Designing a nanobody against the DUF4911 domain-containing protein of Caldisericum exile

Target sequence: MEDLNEVKKREVVRRIKMKKEWIWFVQAIFEDTHMAAITLGDSESLTFFYDKKNEDFINEYLSKIFAFLEKEDL

Starting nanobody, numbered sequentially along the chain: QVQLQESGGGLVQPGGSLRLSCAASGDGFDKYAMGWYRQAPGHQRELVAVKLAPDFDLYTESVKGRFTISRDNARKMVYLQMNSLKPEDTAVYYCNAMGKRPGGGPGRANRYWGQGTQVTVSS

This is the structural model for those sequences.
Amino acid sequence: MEDLNEVKKREVVRRIKMKKEWIWFVQAIFEDTHMAAITLGDSESLTFFYDKKNEDFINEYLSKIFAFLEKEDL
Amino acid sequence: QVQLQESGGGLVQPGGSLRLSCAASGDGFDKYAMGWYRQAPGHQRELVAVKLAPDFDLYTESVKGRFTISRDNARKMVYLQMNSLKPEDTAVYYCNAMGKRPGGGPGRANRYWGQGTQVTVSS
């Protein structure tokens, strides 16, 4: 796995807007996956840091989590 | 509030199977995202599987195709079928409920955890 250190340079930084009420849930789930580091962006966004090779996984999770949260009456 | 109790852990050889069960009591079970998490010695607790909706399951990559989460809202049960077990799956497995409930707030997950059940995969 000698190429893993070079892959660190392909880290993706992505700011994603969402409802303020969703931030706690999205942050909790993704921190539990250990596939991304997350910081609070502003009051209505999270900033994701992840290896680009995990982007399909991140997108799949976001899509499903958002679908779930749309059904919750916040 | 919801209370969770896991069962079904044990010692199994590599390649074996186990089925974990989580019994929930309390109000609002059907409004929670139910999941299974695990923690091995020296590691952070990690997500294994979450059942978000009838057709929406999330799995950590290392268990895809081997583990299946399911839930029975009528019986307030959550299950984790674990097949093709590997030594790397050795951990304490926790049932988790997460969602919007009284007492939750912005920036804090409204989470409920069971006590955990030990799964050991060893020859």
């Amino acid at each position: 796995m000698e190429d893993l250190n070079e892959v660190k340079k392909r880290e993706v930084v992505r700011r994603i807007k969402m409802k303020k009420e969703w931030i706690w849930f999205v942050q909790a789930i993704f921190e539990d996956t250990h596939m991304a580091a997350i910081t609070l962006g502003d009051s209505e966004s999270l900033t994701f840091f992840y290896d680009k090779k995990n982007e399909d996984f991140i997108n799949e999770y976001l899509s499903k989590i958002f679908a779930f949260l749309e059904k919750e009456d916040l | 509030q919801v209370q969770l109790q896991e069962s079904g852990g044990g010692l199994v050889q590599p390649g074996g199977s186990l089925r974990l069960s989580c019994a929930a009591s309390g109000d609002g079970f059907d409004k929670y995202a139910m999941g299974w998490y695990r923690q091995a010695p020296g590691h952070q607790r990690e997500l294994v599987a979450v059942k978000l909706a009838p057709d929406f399951d999330l799995y950590t990559e290392s268990v895809k195709g081997r583990f299946t989460i399911s839930r029975d809202n009528a019986r307030k049960m959550v299950y984790l079928q674990m097949n093709s077990l590997k030594p790397e799956d050795t951990a304490v497995y926790y049932c988790n409920a997460m969602g919007k409930r009284p007492g939750g707030g912005p920036g804090r997950a409204n989470r409920y955890w069971g006590q955990g059940t030990q799964v050991t995969v060893s020859s």

All structures and effects on binding described here come from a prediction model, not from laboratory tests.

Step 1. Would A33->P, in CDR1, make a stronger or a weaker candidate than the parent, meaning the best design so far? Prediction: Neither; it seems equivalent. Proline rests against target F25 and F68 just as alanine does, and binder K100 gains a contact with target W24 to no clear benefit. The starting design remains the parent.

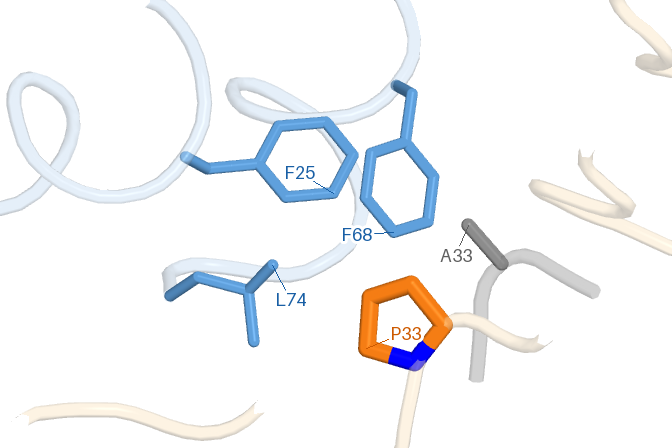
A33->P beside target F25, F68 and L74, with the old side chain gray, the new one orange and target residues blue. The close-ups each come from a single predicted structure, whose polar contacts are dashed; the discussion ignores those that don't recur across predictions.

Step 2. Is the CDR3 variant G107->A better, worse or tied for binding? Prediction: Tied. Glycine only grazes target W24, and alanine does the same. The added methyl group seems to find little to grip, and the mutation is not kept.

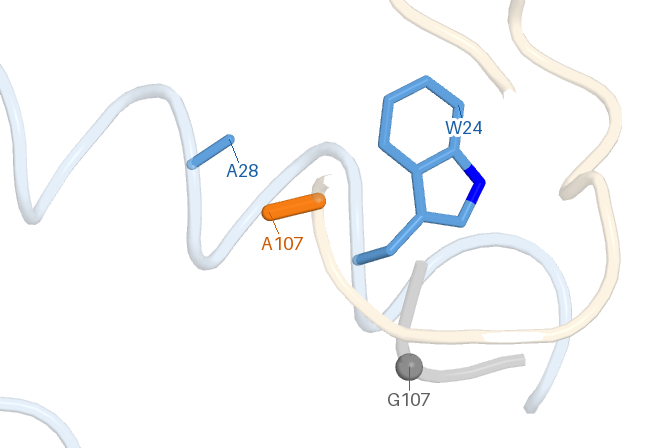
G107->A near target W24 and A28, with the old binder laid onto the new pose.

Step 3. In which direction, if any, does Y59->S in CDR2 move binding? Prediction: No appreciable change. Binder residue 59 hydrogen-bonds to target Y61 through its backbone, which serine can do as well as tyrosine. The aromatic ring appears dispensable in this parent, which stays as it is.

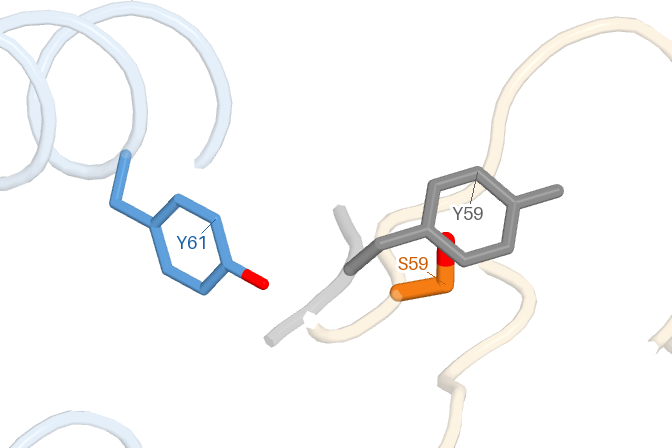
Y59->S beside target Y61.

Step 4. True or false: with A33->V in CDR1, the nanobody no longer binds as well as the parent. Prediction: False; it binds better now. The partners are still target F25 and F68. Valine's branched, nonpolar side chain may fill the space against these rings more snugly than alanine or proline does. V33 is carried forward.

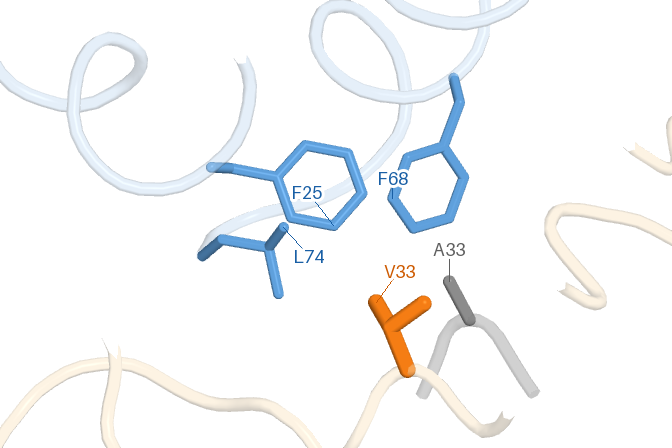
A33->V beside target F25, F68 and L74.

Step 5. How would binding shift if the nanobody took on M98->L in CDR3? Prediction: It would probably strengthen greatly. Methionine lies against target W24, F25 and I29, while leucine keeps the first two and touches A28 in place of I29. Its more compact, less flexible side chain may suit this hydrophobic helix face. The gain comes even though binder Y37 loses its hydrogen bond to target D32 and binder L47 loses contact with target I29. L98 joins V33 in the parent.

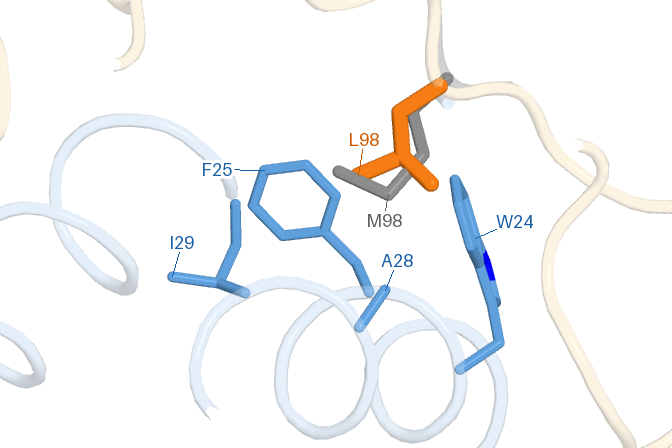
M98->L among target W24, F25, A28 and I29.

Step 6. Would Y59->V in CDR2 make a stronger or a weaker candidate? Prediction: Much weaker, it seems. The backbone hydrogen bond to target Y61 survives, but binder F56 leaves target A67 and binder D57 loses its backbone hydrogen bond to target K64. The binder's own K64 also comes close to target K64, pairing two positive charges. Tyrosine may help position the surrounding loop in this parent, and it is retained.

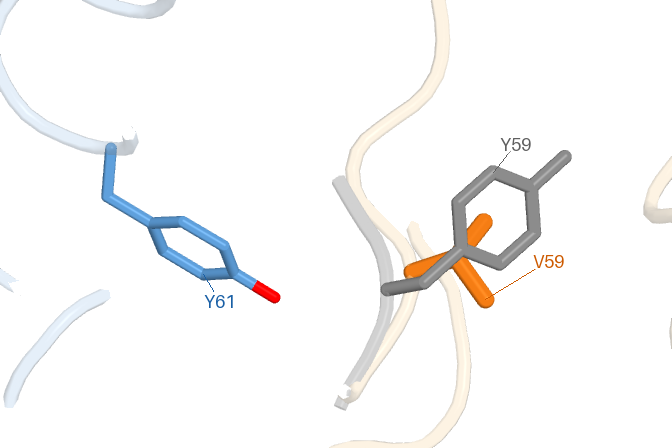
Y59->V beside target Y61.

Step 7. On the parent carrying V33 and L98, does Y59->S come out better, worse or tied? Prediction: Far worse. Serine keeps the backbone bond to target Y61 but brings the same two losses and the same lysine pairing as valine, although binder Y37 regains its hydrogen bond to target D32. This mutation was neutral in step 3, so its effect appears to depend on the rest of the binder. Y59 stays.

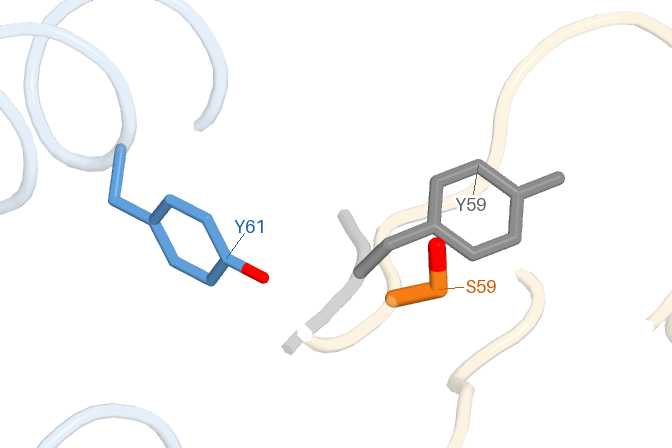
Y59->S beside target Y61.

Step 8. Which way does binding go with L58->Y in CDR2? Prediction: Sharply downward. Leucine nestles among target Y61, K64 and I65, whereas tyrosine meets target T33 and F57 in a shifted pose. Binder Q44 and R45 lose their hold on target H34, and binder L47 loses its backbone hydrogen bond to target D32. New contacts elsewhere, including binder V33 with target I29, do not compensate. The ring is probably too bulky for leucine's site, and the mutation is dropped.

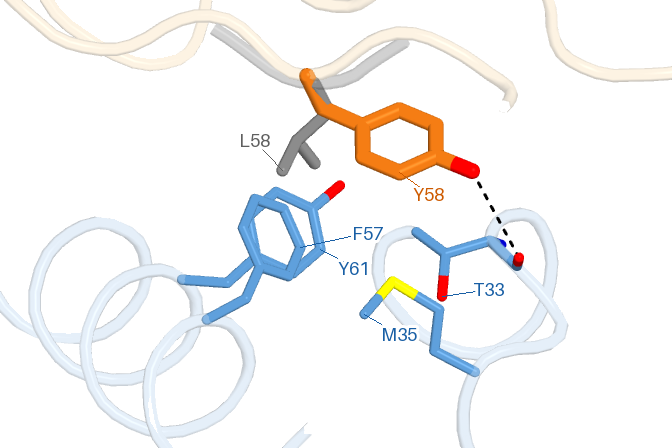
L58->Y with target T33, M35, F57 and Y61, the old binder laid onto the new pose.

Step 9. True or false: G107->N in CDR3 leaves the nanobody binding less well than the parent. Prediction: False; it binds about as well. Asparagine trades glycine's glancing touch on target W24 for contact with target I23. Together with the alanine result, this suggests a position that contributes little. G107 remains.

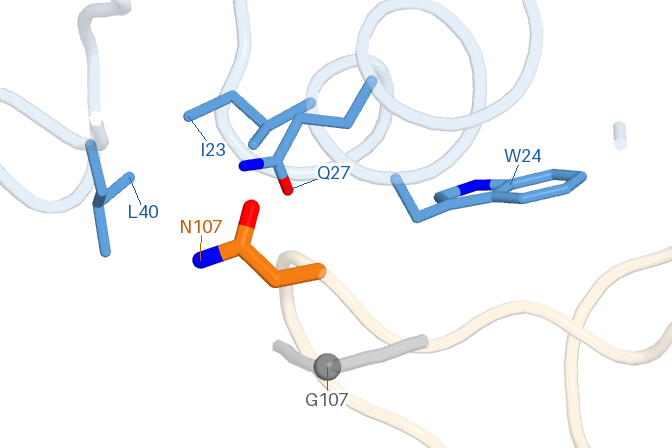
G107->N near target I23, W24, Q27 and L40.

Step 10. What would L58->E in CDR2 do to binding? Prediction: It would likely weaken it severely. Glutamate still touches target Y61 and forms a salt bridge with target K64, but it gives up target I65 and sits near the like charge of target E60. Binder Y59 loses its backbone bond to target Y61, and binder V50 leaves target I29. Even a second new salt bridge, from binder K100 to target E72, does not rescue it. The site seems to need nonpolar packing more than charge, so L58 stays.

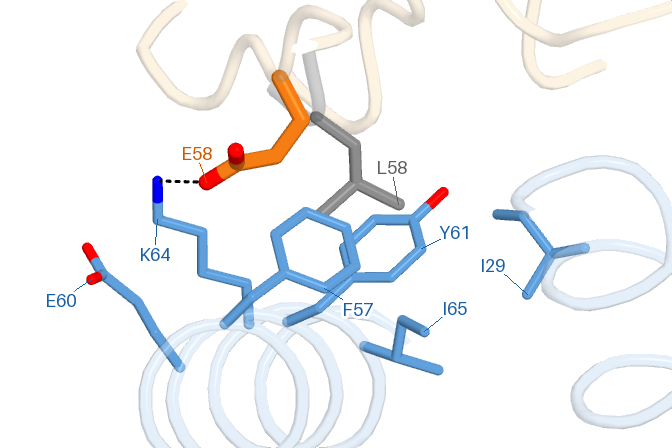
L58->E among target I29, F57, E60, Y61, K64 and I65.

Step 11. Is the CDR2 variant Y59->H a stronger or a weaker candidate? Prediction: Considerably weaker, it seems. Histidine offers a ring and preserves the backbone bond to target Y61. Binder F56 again leaves target A67, while binder K100 picks up target L74. These modest changes do not explain so large a drop. The parent keeps tyrosine.

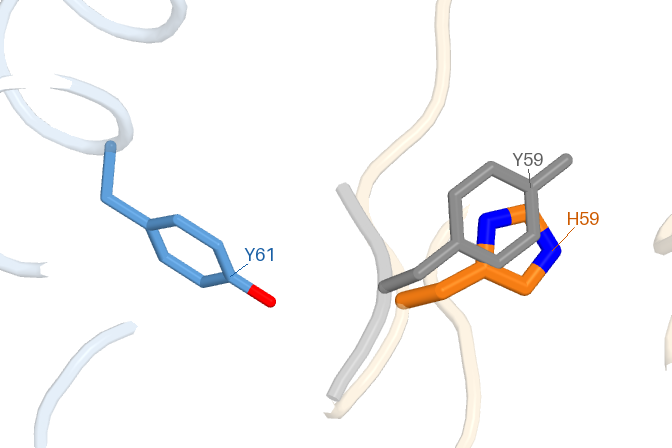
Y59->H beside target Y61.

Step 12. Should L52->F in CDR2 be tagged better, worse or tied? Prediction: Worse, by a wide margin. Phenylalanine keeps leucine's contacts with target F25 and F68 and adds I29 and I65, but binder L58 comes away from target K64 and I65. The larger side chain seems to gain its contacts at a neighbor's expense, and it is not adopted.

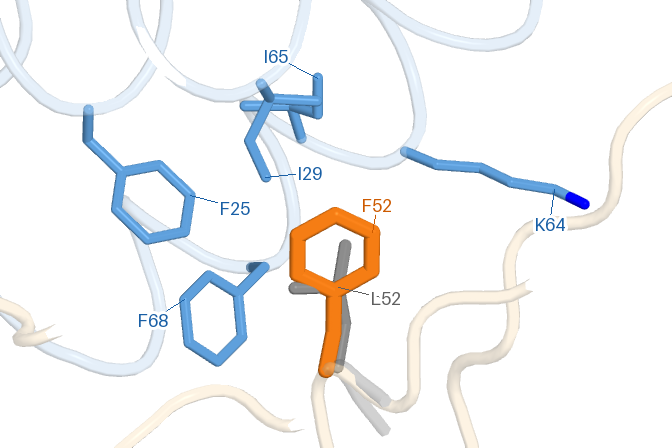
L52->F among target F25, I29, K64, I65 and F68.

Step 13. Does binding rise, fall or hold level with L52->I in CDR2? Prediction: It falls steeply. Isoleucine also keeps target F25 and F68 and adds I29. Binder F56 moves from target A67 to I65, and binder D57 and L58 both lose their hold on target K64. Isoleucine is the same size as leucine but branches nearer the backbone, so shape probably matters here as well as bulk. L52 stays.

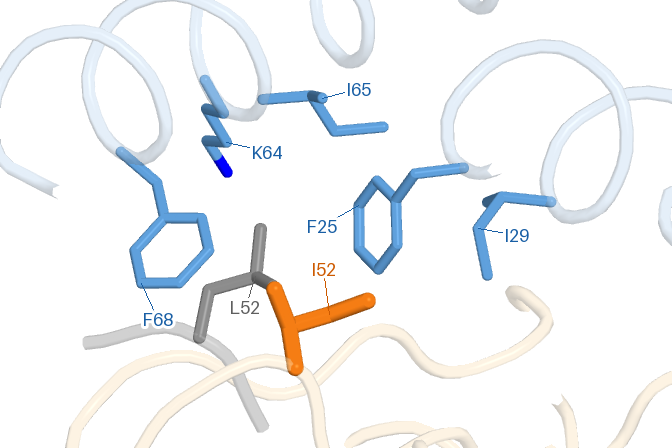
L52->I among target F25, I29, K64, I65 and F68.

Step 14. True or false: with F56->I in CDR2, binding falls short of the parent's. Prediction: False; it improves. Phenylalanine touches target K64 and A67, and isoleucine only K64. However, binder L52 now reaches target K64, binder R45 lies against target D32, and binder E61 meets target F57. The smaller side chain may let the wider interface settle, and the A67 contact does not appear essential in itself. I56 enters the parent.

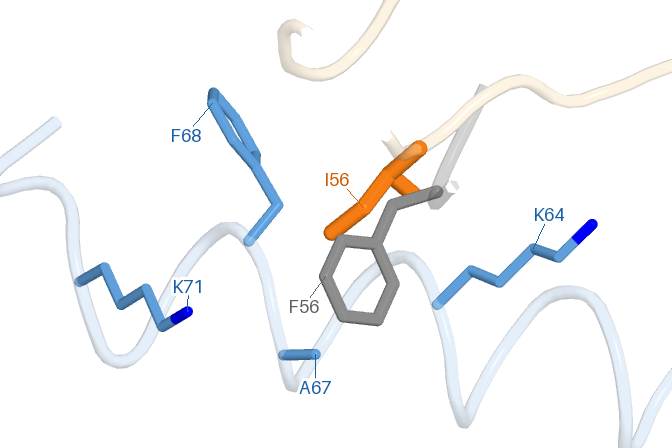
F56->I beside target K64, A67, F68 and K71.

Step 15. How would binding respond to Y59->N in CDR2, now that I56 is present? Prediction: It would probably not shift. The backbone bond to target Y61 persists, and the only loss is binder R45's packing against target D32. Both the substitute and the parent differ from those in steps 6, 7 and 11, so the tolerance cannot be credited to asparagine or to I56 alone. Y59 is retained.

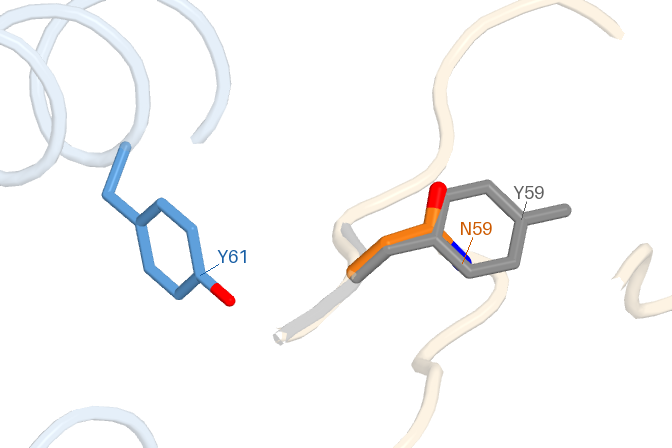
Y59->N beside target Y61.

Step 16. Would L98->W in CDR3 give a stronger or a weaker candidate? Prediction: Weaker, it seems. In this parent leucine touches target W24, F25, A28 and I29, and tryptophan loses W24. Binder V33 also leaves target F25, and binder R45 loses its salt bridge to target D32. Gains such as a salt bridge from binder D55 to target K71 fall short. The indole ring is probably too large for a site that leucine fits well, so L98 stays.

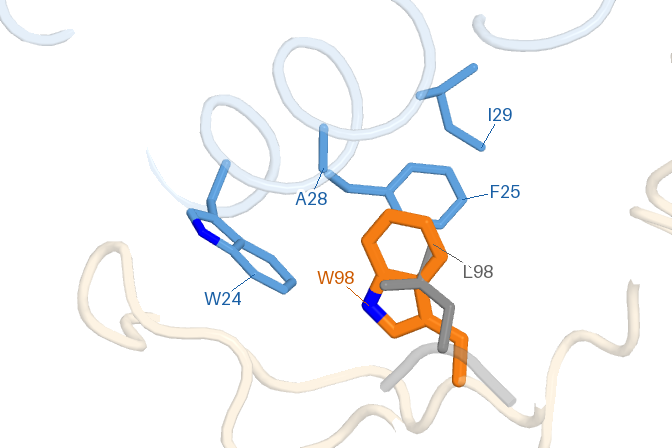
L98->W among target W24, F25, A28 and I29.

Step 17. Does A109->V in CDR3 rate as better, worse or tied? Prediction: Tied. Alanine rests on target W24, whereas valine makes no lasting contact with the target. Binder K100 gains packing on target F68 and a salt bridge to target E72, which may offset the loss. The parent is unchanged.

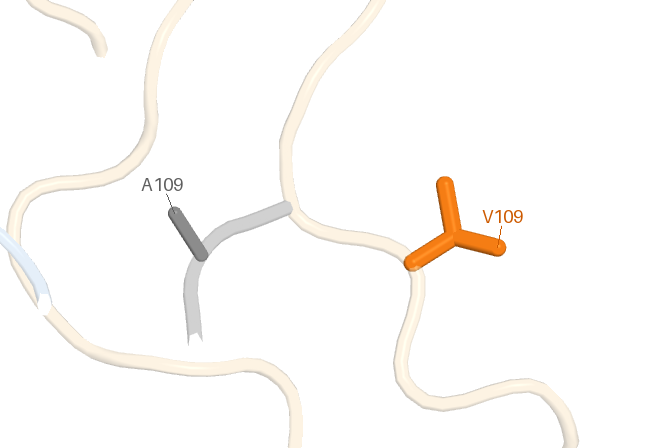
A109->V, with the old binder laid onto the new pose and no target residue close enough to draw.

The best design overall is A33->V/F56->I/M98->L, from step 14. It is predicted to bind far better than the start, and its interface is modelled with confidence.

Final sequence: QVQLQESGGGLVQPGGSLRLSCAASGDGFDKYVMGWYRQAPGHQRELVAVKLAPDIDLYTESVKGRFTISRDNARKMVYLQMNSLKPEDTAVYYCNALGKRPGGGPGRANRYWGQGTQVTVSS

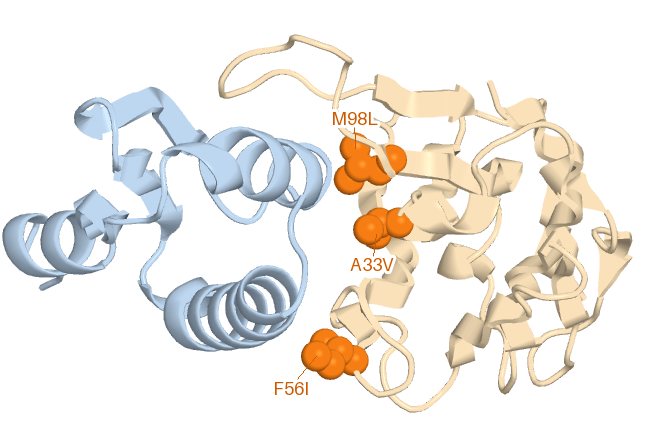
The final complex, with the target pale blue, the binder pale orange and the side chains changed by A33->V/F56->I/M98->L as orange spheres.

For this target, the predictions favor medium-sized aliphatic side chains against its helices. Binder L98, the source of the largest gain, covers target W24, F25, A28 and I29, and V33 meets target F25 and F68. In CDR2, L52 spans target F25, K64, I65 and F68, L58 sits on target Y61, K64 and I65, and isoleucine outperforms phenylalanine at binder position 56, beside target K64.

Polar contacts surround this core, though most are not tested by mutation. Binder R45 and L47 hold the target's D32 to H34 loop, the backbones of binder D57 and Y59 bond to target K64 and Y61, and binder K64 and R111 form salt bridges with target E60 and E31, respectively. Tyrosine is the safest choice at binder position 59, where replacements are neutral in some parents and very costly in another. Binder positions 107 and 109 tolerate the substitutions tried but gain nothing from them.

The predictions argue against aromatic rings at binder positions 52, 58 and 98, isoleucine at 52 and a negative charge at 58. An extra contact or salt bridge is not expected to help if it displaces the packing around it.